Editing a minibinder against a bacterial surface antigen (D15) domain

The surface this binder covers is a stretch of beta strands, where aromatic and aliphatic side chains lie among small polar residues and a few charges. It belongs to a bacterial surface antigen (D15) domain-containing protein from Bacillota, and the sequence shown may be one domain of that protein. The binder is a helical minibinder of 67 residues. All structures and binding effects here are computed, not measured.

Target sequence: MINFIEDVVRFPEALTGGRTISRLFRTYPFRVLSASSVLSGIDYGFSDQEGMFFRTTIDTSAHIISPYEVVVNITYGFRSREFDKRTDATIKYTLFLNQLYWPT

Starting binder: SSLYSRLSIRNIVSTGVKFIRENGLDPEEAFRELLAFVREIGADEEEEQAMREDFAELRAEAARADQ

The predicted pose of the binder on its target:
Amino acid sequence: MINFIEDVVRFPEALTGGRTISRLFRTYPFRVLSASSVLSGIDYGFSDQEGMFFRTTIDTSAHIISPYEVVVNITYGFRSREFDKRTDATIKYTLFLNQLYWPT
Amino acid sequence: SSLYSRLSIRNIVSTGVKFIRENGLDPEEAFRELLAFVREIGADEEEEQAMREDFAELRAEAARADQ
Repeated sequence: MINFIEDVVRFPEALTGGRTISRLFRTYPFRVLSASSVLSGIDYGFSDQEGMFFRTTIDTSAHIISPYEVVVNITYGFRSREFDKRTDATIKYTLFLNQLYWPT
Repeated sequence: SSLYSRLSIRNIVSTGVKFIRENGLDPEEAFRELLAFVREIGADEEEEQAMREDFAELRAEAARADQ
């Protein structure tokens, strides 16, 4: 049985070297067989008072950590020369789940 | 929503087709569910056509695997 979950993660600020936010999905009583995630929306930016950045990292991955639990990791980071910068981002992703259609 | 940059629905469909293939899911049932999902999130006619083309490839692969 396939299932699709859209979710949004907000990064109130990003630091050089990046940050990872994790989301836990519980599938009880239906056992999860496989899981995959994909980025489906990205909104980030800098104020007009912020300087340039020269690298950004945006990534997602999904991991089955038990028969009924999936963790999605979302990573966002950037590099910039401006100390006063604060950068937020909103990252949307879609989780694909293959689950048993009966309880176990 | 108009304030946010969005990834192409094509990326969602490509990943969905790969996921269906890798898990041996029923292509017809899984297509119906994926189509309903992408319509809910706002796919246009061009995006739906691209999805049908990707799915035709999946069906063709399944047919060849029976040889």

In the starting model, the binder's first helix lays L7, I12, T15, F19 and N23 along the strands. L25 in the following loop touches target I2, and E33, L34 and F37 in the second helix gather around target F4. Each design is made from the best one so far, called the incumbent, and compared with it. Edits are always to the binder, and target residues are marked as such.

The first design carries R6->W/F19->N. With the incumbent as the baseline, the pair sharply lowers predicted affinity. In the first helix, R6 sits near the like charge of target K92, while F19 rests against target I2, S34, A35, S36, F96, L97 and N98. The variant has no reliable pose. A small polar amide probably cannot replace so broad a ring contact, though the tryptophan may share the blame.

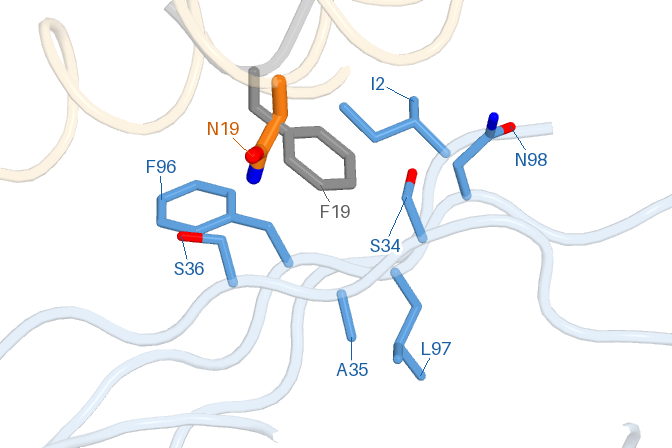
F19->N, laid onto the earlier pose, with the old side chain in gray, the new one in orange, and target I2, S34, A35, S36, F96, L97 and N98 in blue. These views use one predicted model apiece and draw its polar contacts as dashes; the text goes by what most predictions agree on, which may be fewer bonds.

For F19->L/E33->F, the affinity prediction reads as a steep decline from the incumbent. E33 lies against target I2 and F4, where a ring might seem welcome, but the edited binder cannot be placed with confidence. Leucine keeps position 19 hydrophobic, so that site may need an aromatic shape as well, although the two edits cannot be separated.

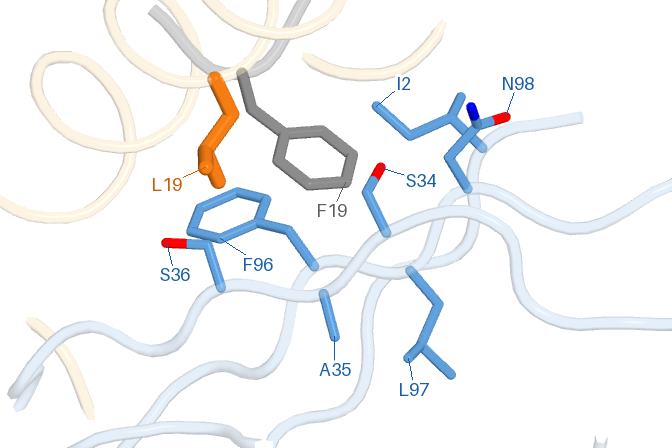
F19->L, laid onto the earlier pose, among target I2, S34 to S36 and F96 to N98.

Checked in silico, F37->M looks like a downgrade. The F37 ring contacts target F4, E6 and T94, and with methionine the binding mode becomes uncertain. A flexible chain probably supports this patch less well than a flat, rigid ring.

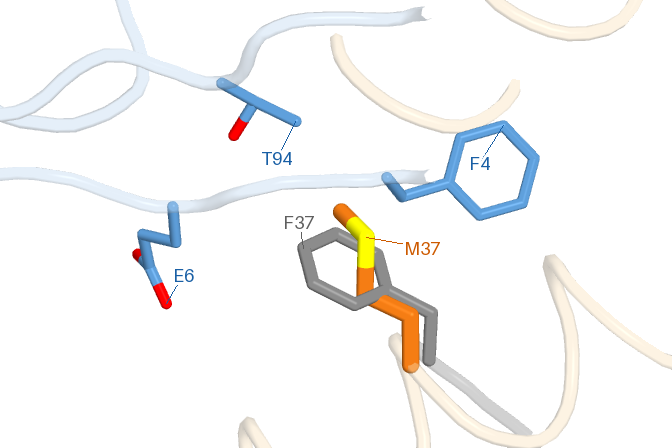
F37->M beside target F4, E6 and T94.

Under F31->L/I41->E, the interface is predicted to become stronger. Both positions are in the second helix, and position 31 has no steady target contact before or after. I41 only grazes target E6, whereas E41 forms a salt bridge with target K92, despite lying near the negative charge of target E6. Elsewhere, binder Y4 gains contact with target G41 and I42, and binder N11 hydrogen-bonds to the backbone of target L39. The salt bridge is a plausible contributor, but neither edit is tested alone. Both are carried forward in the new incumbent.

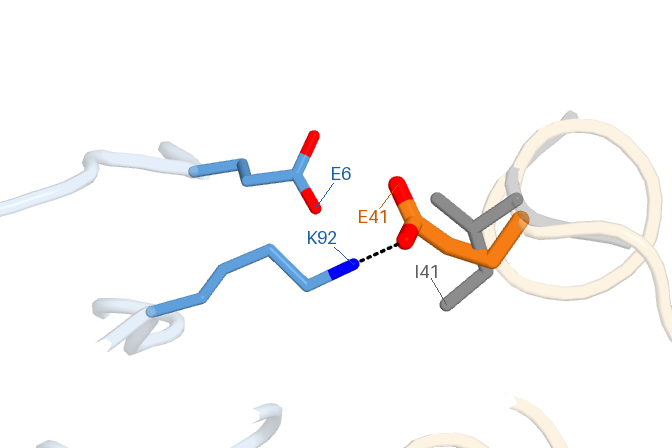
I41->E with target E6 and K92.

When you put F37->M into this new incumbent, predicted affinity falls sharply. Here the ring rests on target F4 and T94, and methionine again leaves no dependable pose. A loss in both backgrounds suggests that the phenylalanine itself matters.

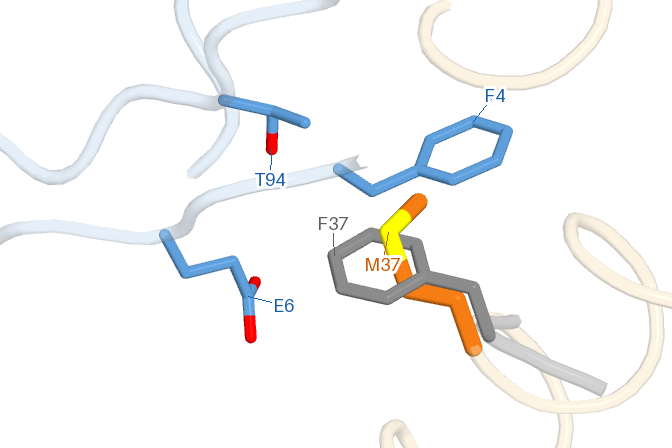
F37->M near target F4, E6 and T94.

Relative to the incumbent, F37->M/A56->P greatly lowers computed affinity. A56 is in the third helix, with no steady target contact, and the variant has no settled placement. Proline can disrupt a helix, but removing the F37 ring already causes a large loss, so its added effect is unknown.

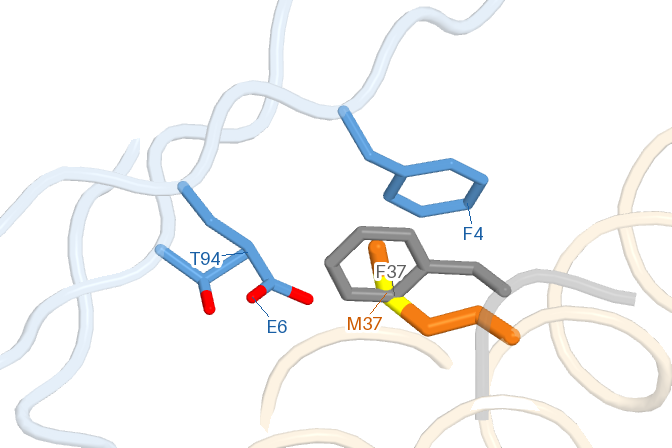
The F37->M edit of this pair, with target F4, E6 and T94.

The prediction for I20->L is a large decline from the incumbent. I20, in the first helix, only brushes target I2, yet the leucine variant yields no trustworthy pose. The contacts do not explain this; isoleucine's shape may matter to the binder's own packing.

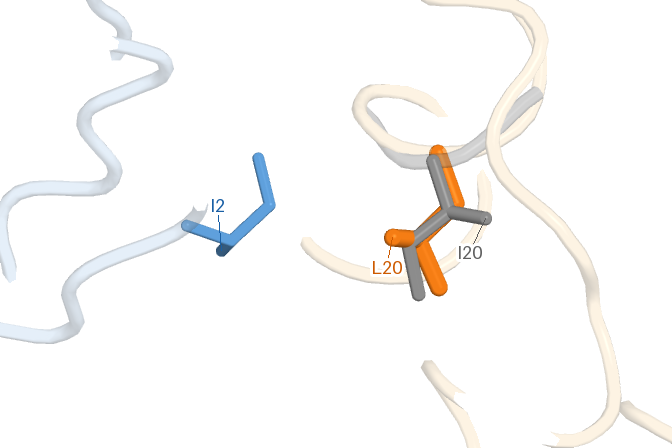
I20->L next to target I2.

Modelled on the incumbent, G16->L looks like a major upgrade. Glycine, in the first helix, hardly reaches target F96, while leucine presses against both target F4 and F96. It probably fills an empty space beside these rings, and it also favors a helix more than glycine does. Binder Y4 trades its contacts with target G41 and I42 for a hydrogen bond to target E6, and binder F37 shifts from target T94 toward target I5 and E6. This design becomes the incumbent.

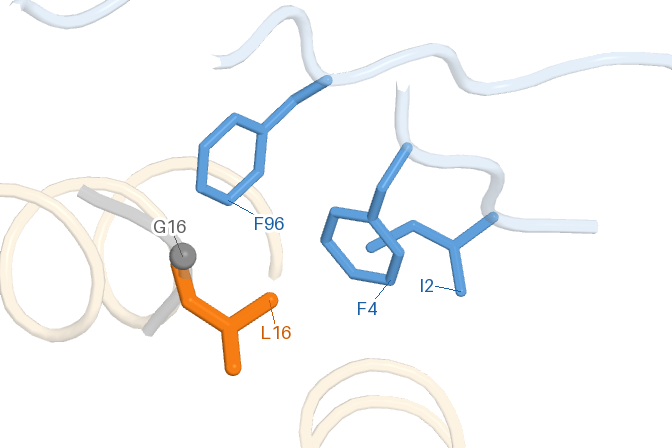
G16->L with target I2, F4 and F96.

Under L3->F/A30->L, the interface is expected to become much weaker. L3, in the opening loop, skims target K92, and A30, in the second helix, skims target I2 and F4. With both enlarged, no convincing pose emerges. Crowding is one possible cause, since a light contact need not mean there is room to grow.

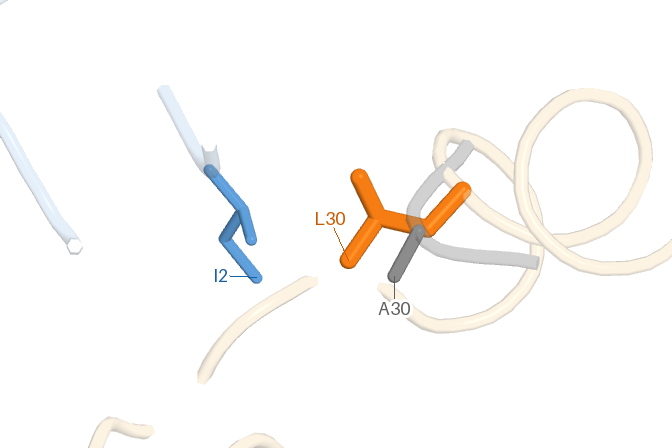
A30->L beside target I2.

When you put F37->I into the binder, modelled affinity drops steeply. Phenylalanine spans target F4, I5 and E6, but isoleucine reaches only target F4. Binder Y4 also loses its hydrogen bond to target E6, and new contacts from binder A30, E33 and E41 evidently do not compensate. As with methionine, hydrophobicity alone seems a poor substitute for the ring.

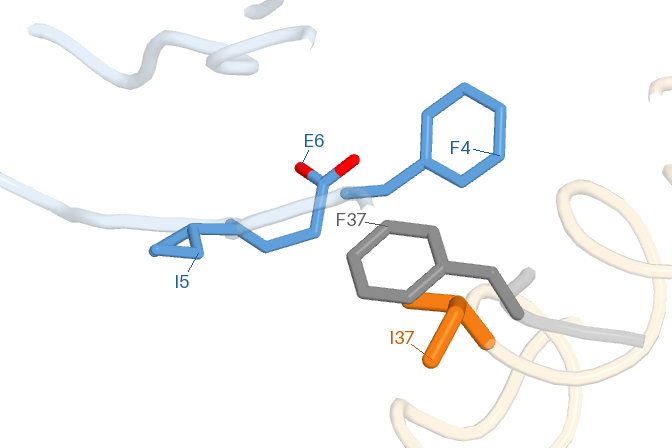
F37->I with target F4, I5 and E6.

With the incumbent as the baseline, N23->L lowers predicted affinity by a wide margin. N23, at the end of the first helix, lies against target N98 and hydrogen-bonds to it. Leucine is similar in size but its side chain cannot make that bond, which may be why the variant has no reliable pose.

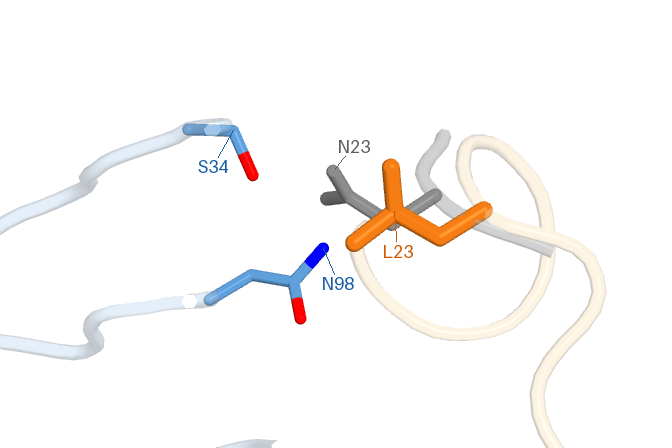
N23->L near target S34 and N98.

For L25->V, the computed verdict is a decline from the incumbent. Either side chain touches target I2 from the loop, but with valine, binder E33 loses its own contact with that residue. The shorter side chain probably loosens the packing around it.

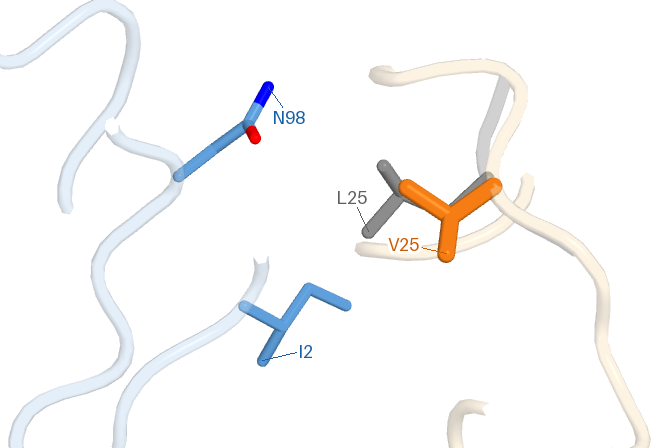
L25->V with target I2 and N98.

Checked computationally, N23->F looks like a downgrade. The ring settles on target S34 and gives up the hydrogen bond and packing with target N98, while binder F19 and E33 both lose target I2. Both hydrophobic replacements fare worse than asparagine, which suggests that the polar pairing is valuable.

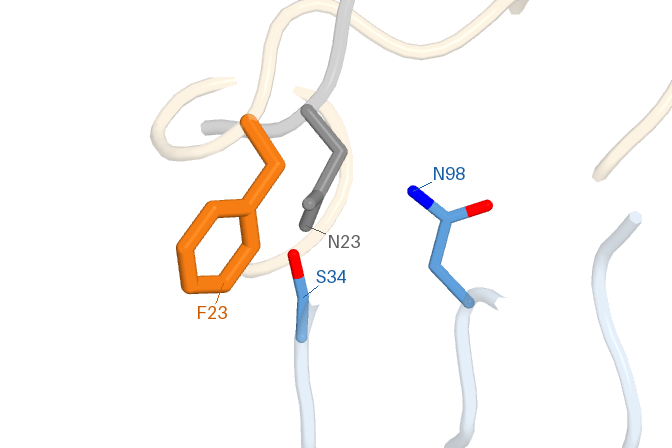
N23->F near target S34 and N98.

Under T15->L/F19->H, the predicted interface becomes far weaker. In the incumbent, T15 lies on target V38 and F96, next to the broad patch under F19. The variant adopts a different pose: L15 meets target M1, N3, F30 and Q99, while H19 touches target Y101 and hydrogen-bonds to the backbone of target W102. These contacts probably reflect loss of the original fit. Every design that replaces F19 does badly, though each also carries a second edit.

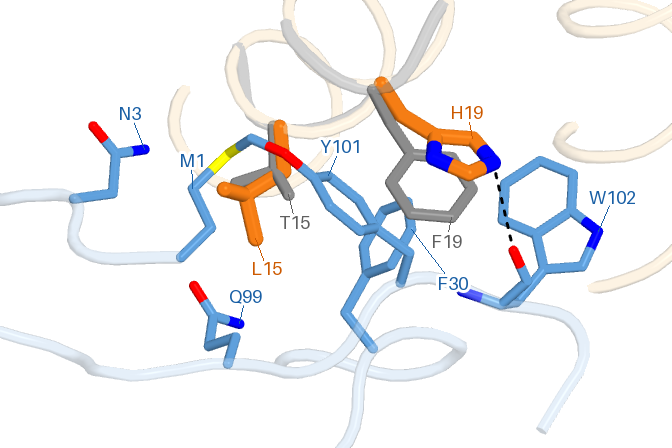
T15->L/F19->H, with the old binder laid onto the new pose, and target M1, N3, F30, Q99, Y101 and W102.

When you put Y4->L/L34->F into the binder, expected affinity falls. Y4, in the opening loop, contacts and hydrogen-bonds to target E6, whereas L4 merely grazes target I42. F34 stays on target F4, as leucine does. Binder N11 loses its hold on target V38 and L39, although binder I12, F37 and E41 gain packing. The lost hydrogen bonds may outweigh those gains, but neither edit can be singled out.

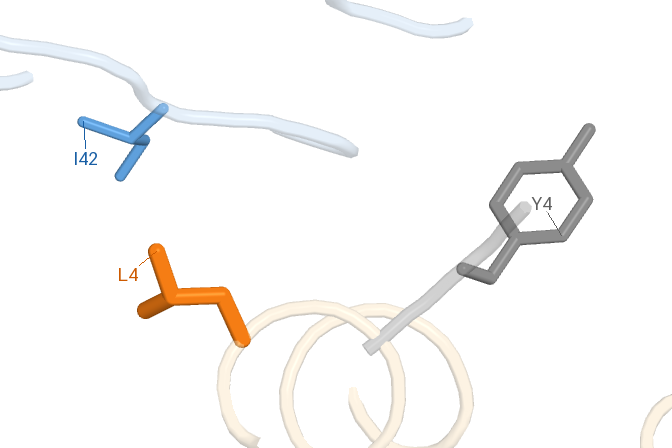
Y4->L, with the old binder laid onto the new pose, beside target I42.

Compared with the incumbent, L16->Y/E33->R keeps predicted affinity near baseline. Y16 retains target F4 and F96 and adds target I2, while R33 keeps target I2 and adds target F4. Binder I12 and L25 gain contacts, but binder N11 loses target V38 and L39, and binder F19 loses target I2. Gains and losses appear to cancel, and the incumbent stays.

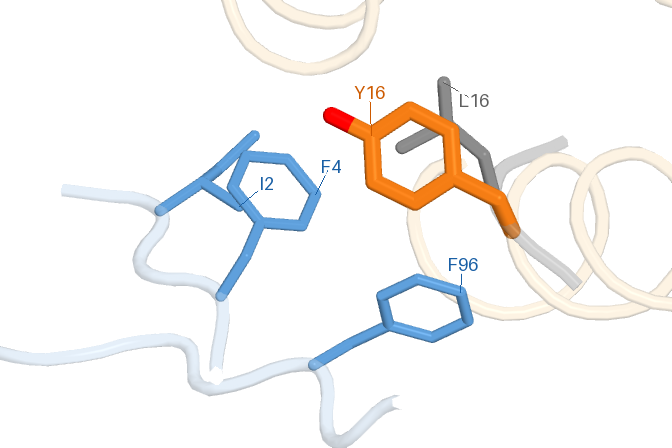
L16->Y with target I2, F4 and F96.

The affinity prediction for E41->N shows no real departure from the incumbent, which is kept. By this stage E41 shows no salt bridge with target K92, only its closeness to the like charge of target E6. Asparagine replaces that repulsion with a hydrogen bond to the same residue. The exchange sounds favorable, and the contacts do not explain why it brings no gain.

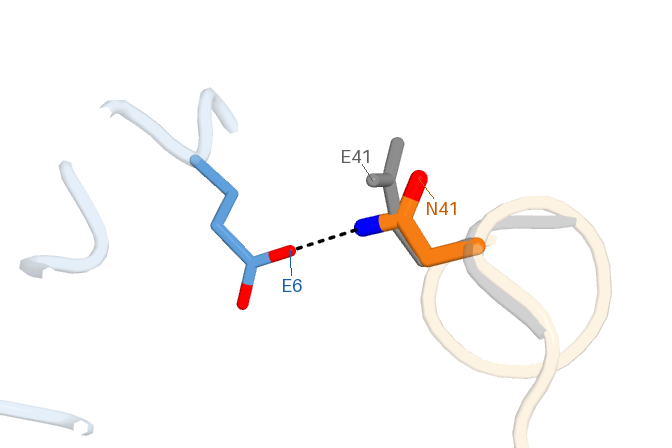
E41->N beside target E6.

In silico, I12->Y/T15->V looks like a severe downgrade. I12 touches target S40, while Y12 also reaches target V38, T94 and F96 and hydrogen-bonds to target T94. V15 keeps threonine's contacts with target V38 and F96. However, binder Y4 and N11 lose their hydrogen bonds, and binder L25 leaves target I2. A richer local contact may come at the cost of the fit elsewhere, though either edit could be responsible.

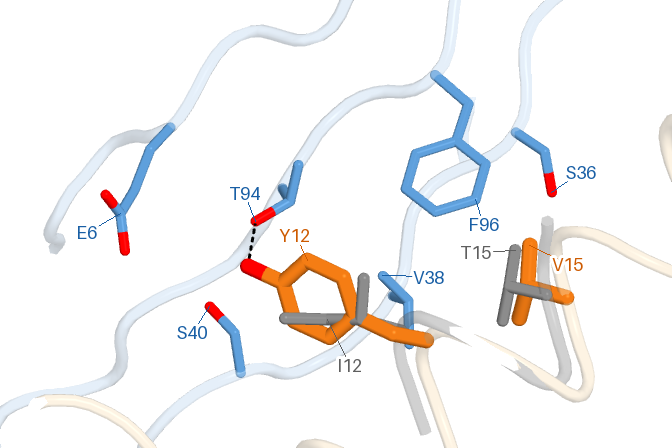
I12->Y/T15->V with target E6, S36, V38, S40, T94 and F96.

Under L34->K, the interface is predicted to weaken. Lysine still contacts target F4, but binder N11 loses its packing with target V38 and its hydrogen bond to the backbone of target L39. A charge in this hydrophobic cluster may be costly and may shift how the helices sit.

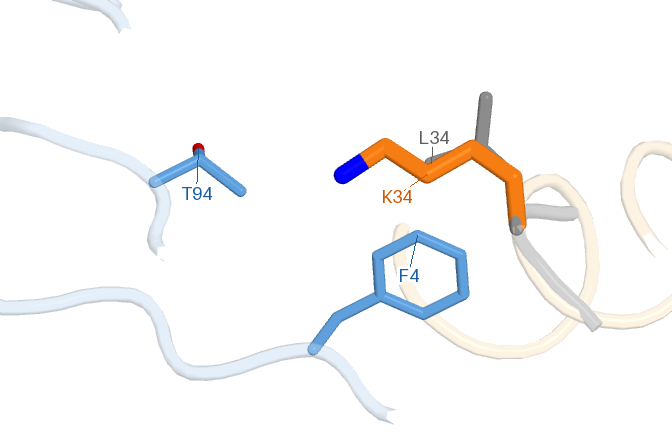
L34->K with target F4 and T94.

The best design overall carries G16->L/F31->L/I41->E. It is predicted to bind far better than the starting binder, and its interface is modelled with confidence.

Final binder: SSLYSRLSIRNIVSTLVKFIRENGLDPEEALRELLAFVREEGADEEEEQAMREDFAELRAEAARADQ

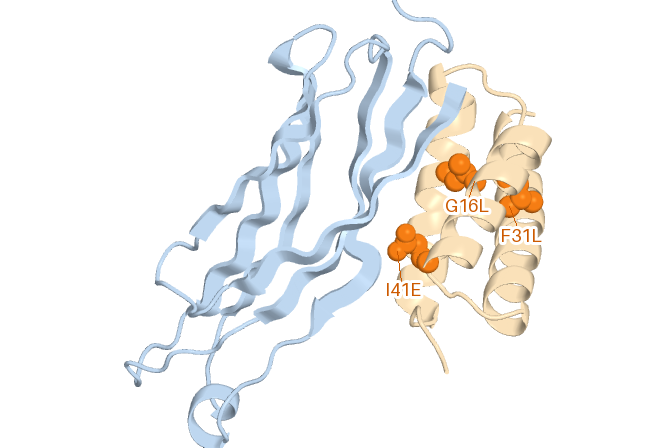
The whole final complex, with the target in pale blue, the binder in pale orange, and the side chains that differ from the start as orange spheres.

The predictions favor a binder that covers target I2, F4 and F96 with closely fitting hydrophobic side chains. Binder position 16 gives the clearest gain, with leucine reaching both target rings; tyrosine appears tolerated there alongside R33. Position 37 prefers phenylalanine to methionine or isoleucine. F19 makes the broadest contact and is best kept, although that evidence comes from paired edits. Leucines at 25 and 34 complete the cover over target I2 and F4.

Around this core, the predictions favor keeping the hydrogen bonds from binder N23 to target N98, binder Y4 to target E6, and binder N11 to the backbone of target L39. Binder position 41 does about equally well with glutamate or asparagine. The changes to avoid are removing the rings at 19 or 37, making 23 hydrophobic, shortening 25, putting lysine at 34 and swapping I20 for leucine. Added bulk at 3, 12 or 30 also deserves caution, since each appears in a pair with much weaker predicted binding.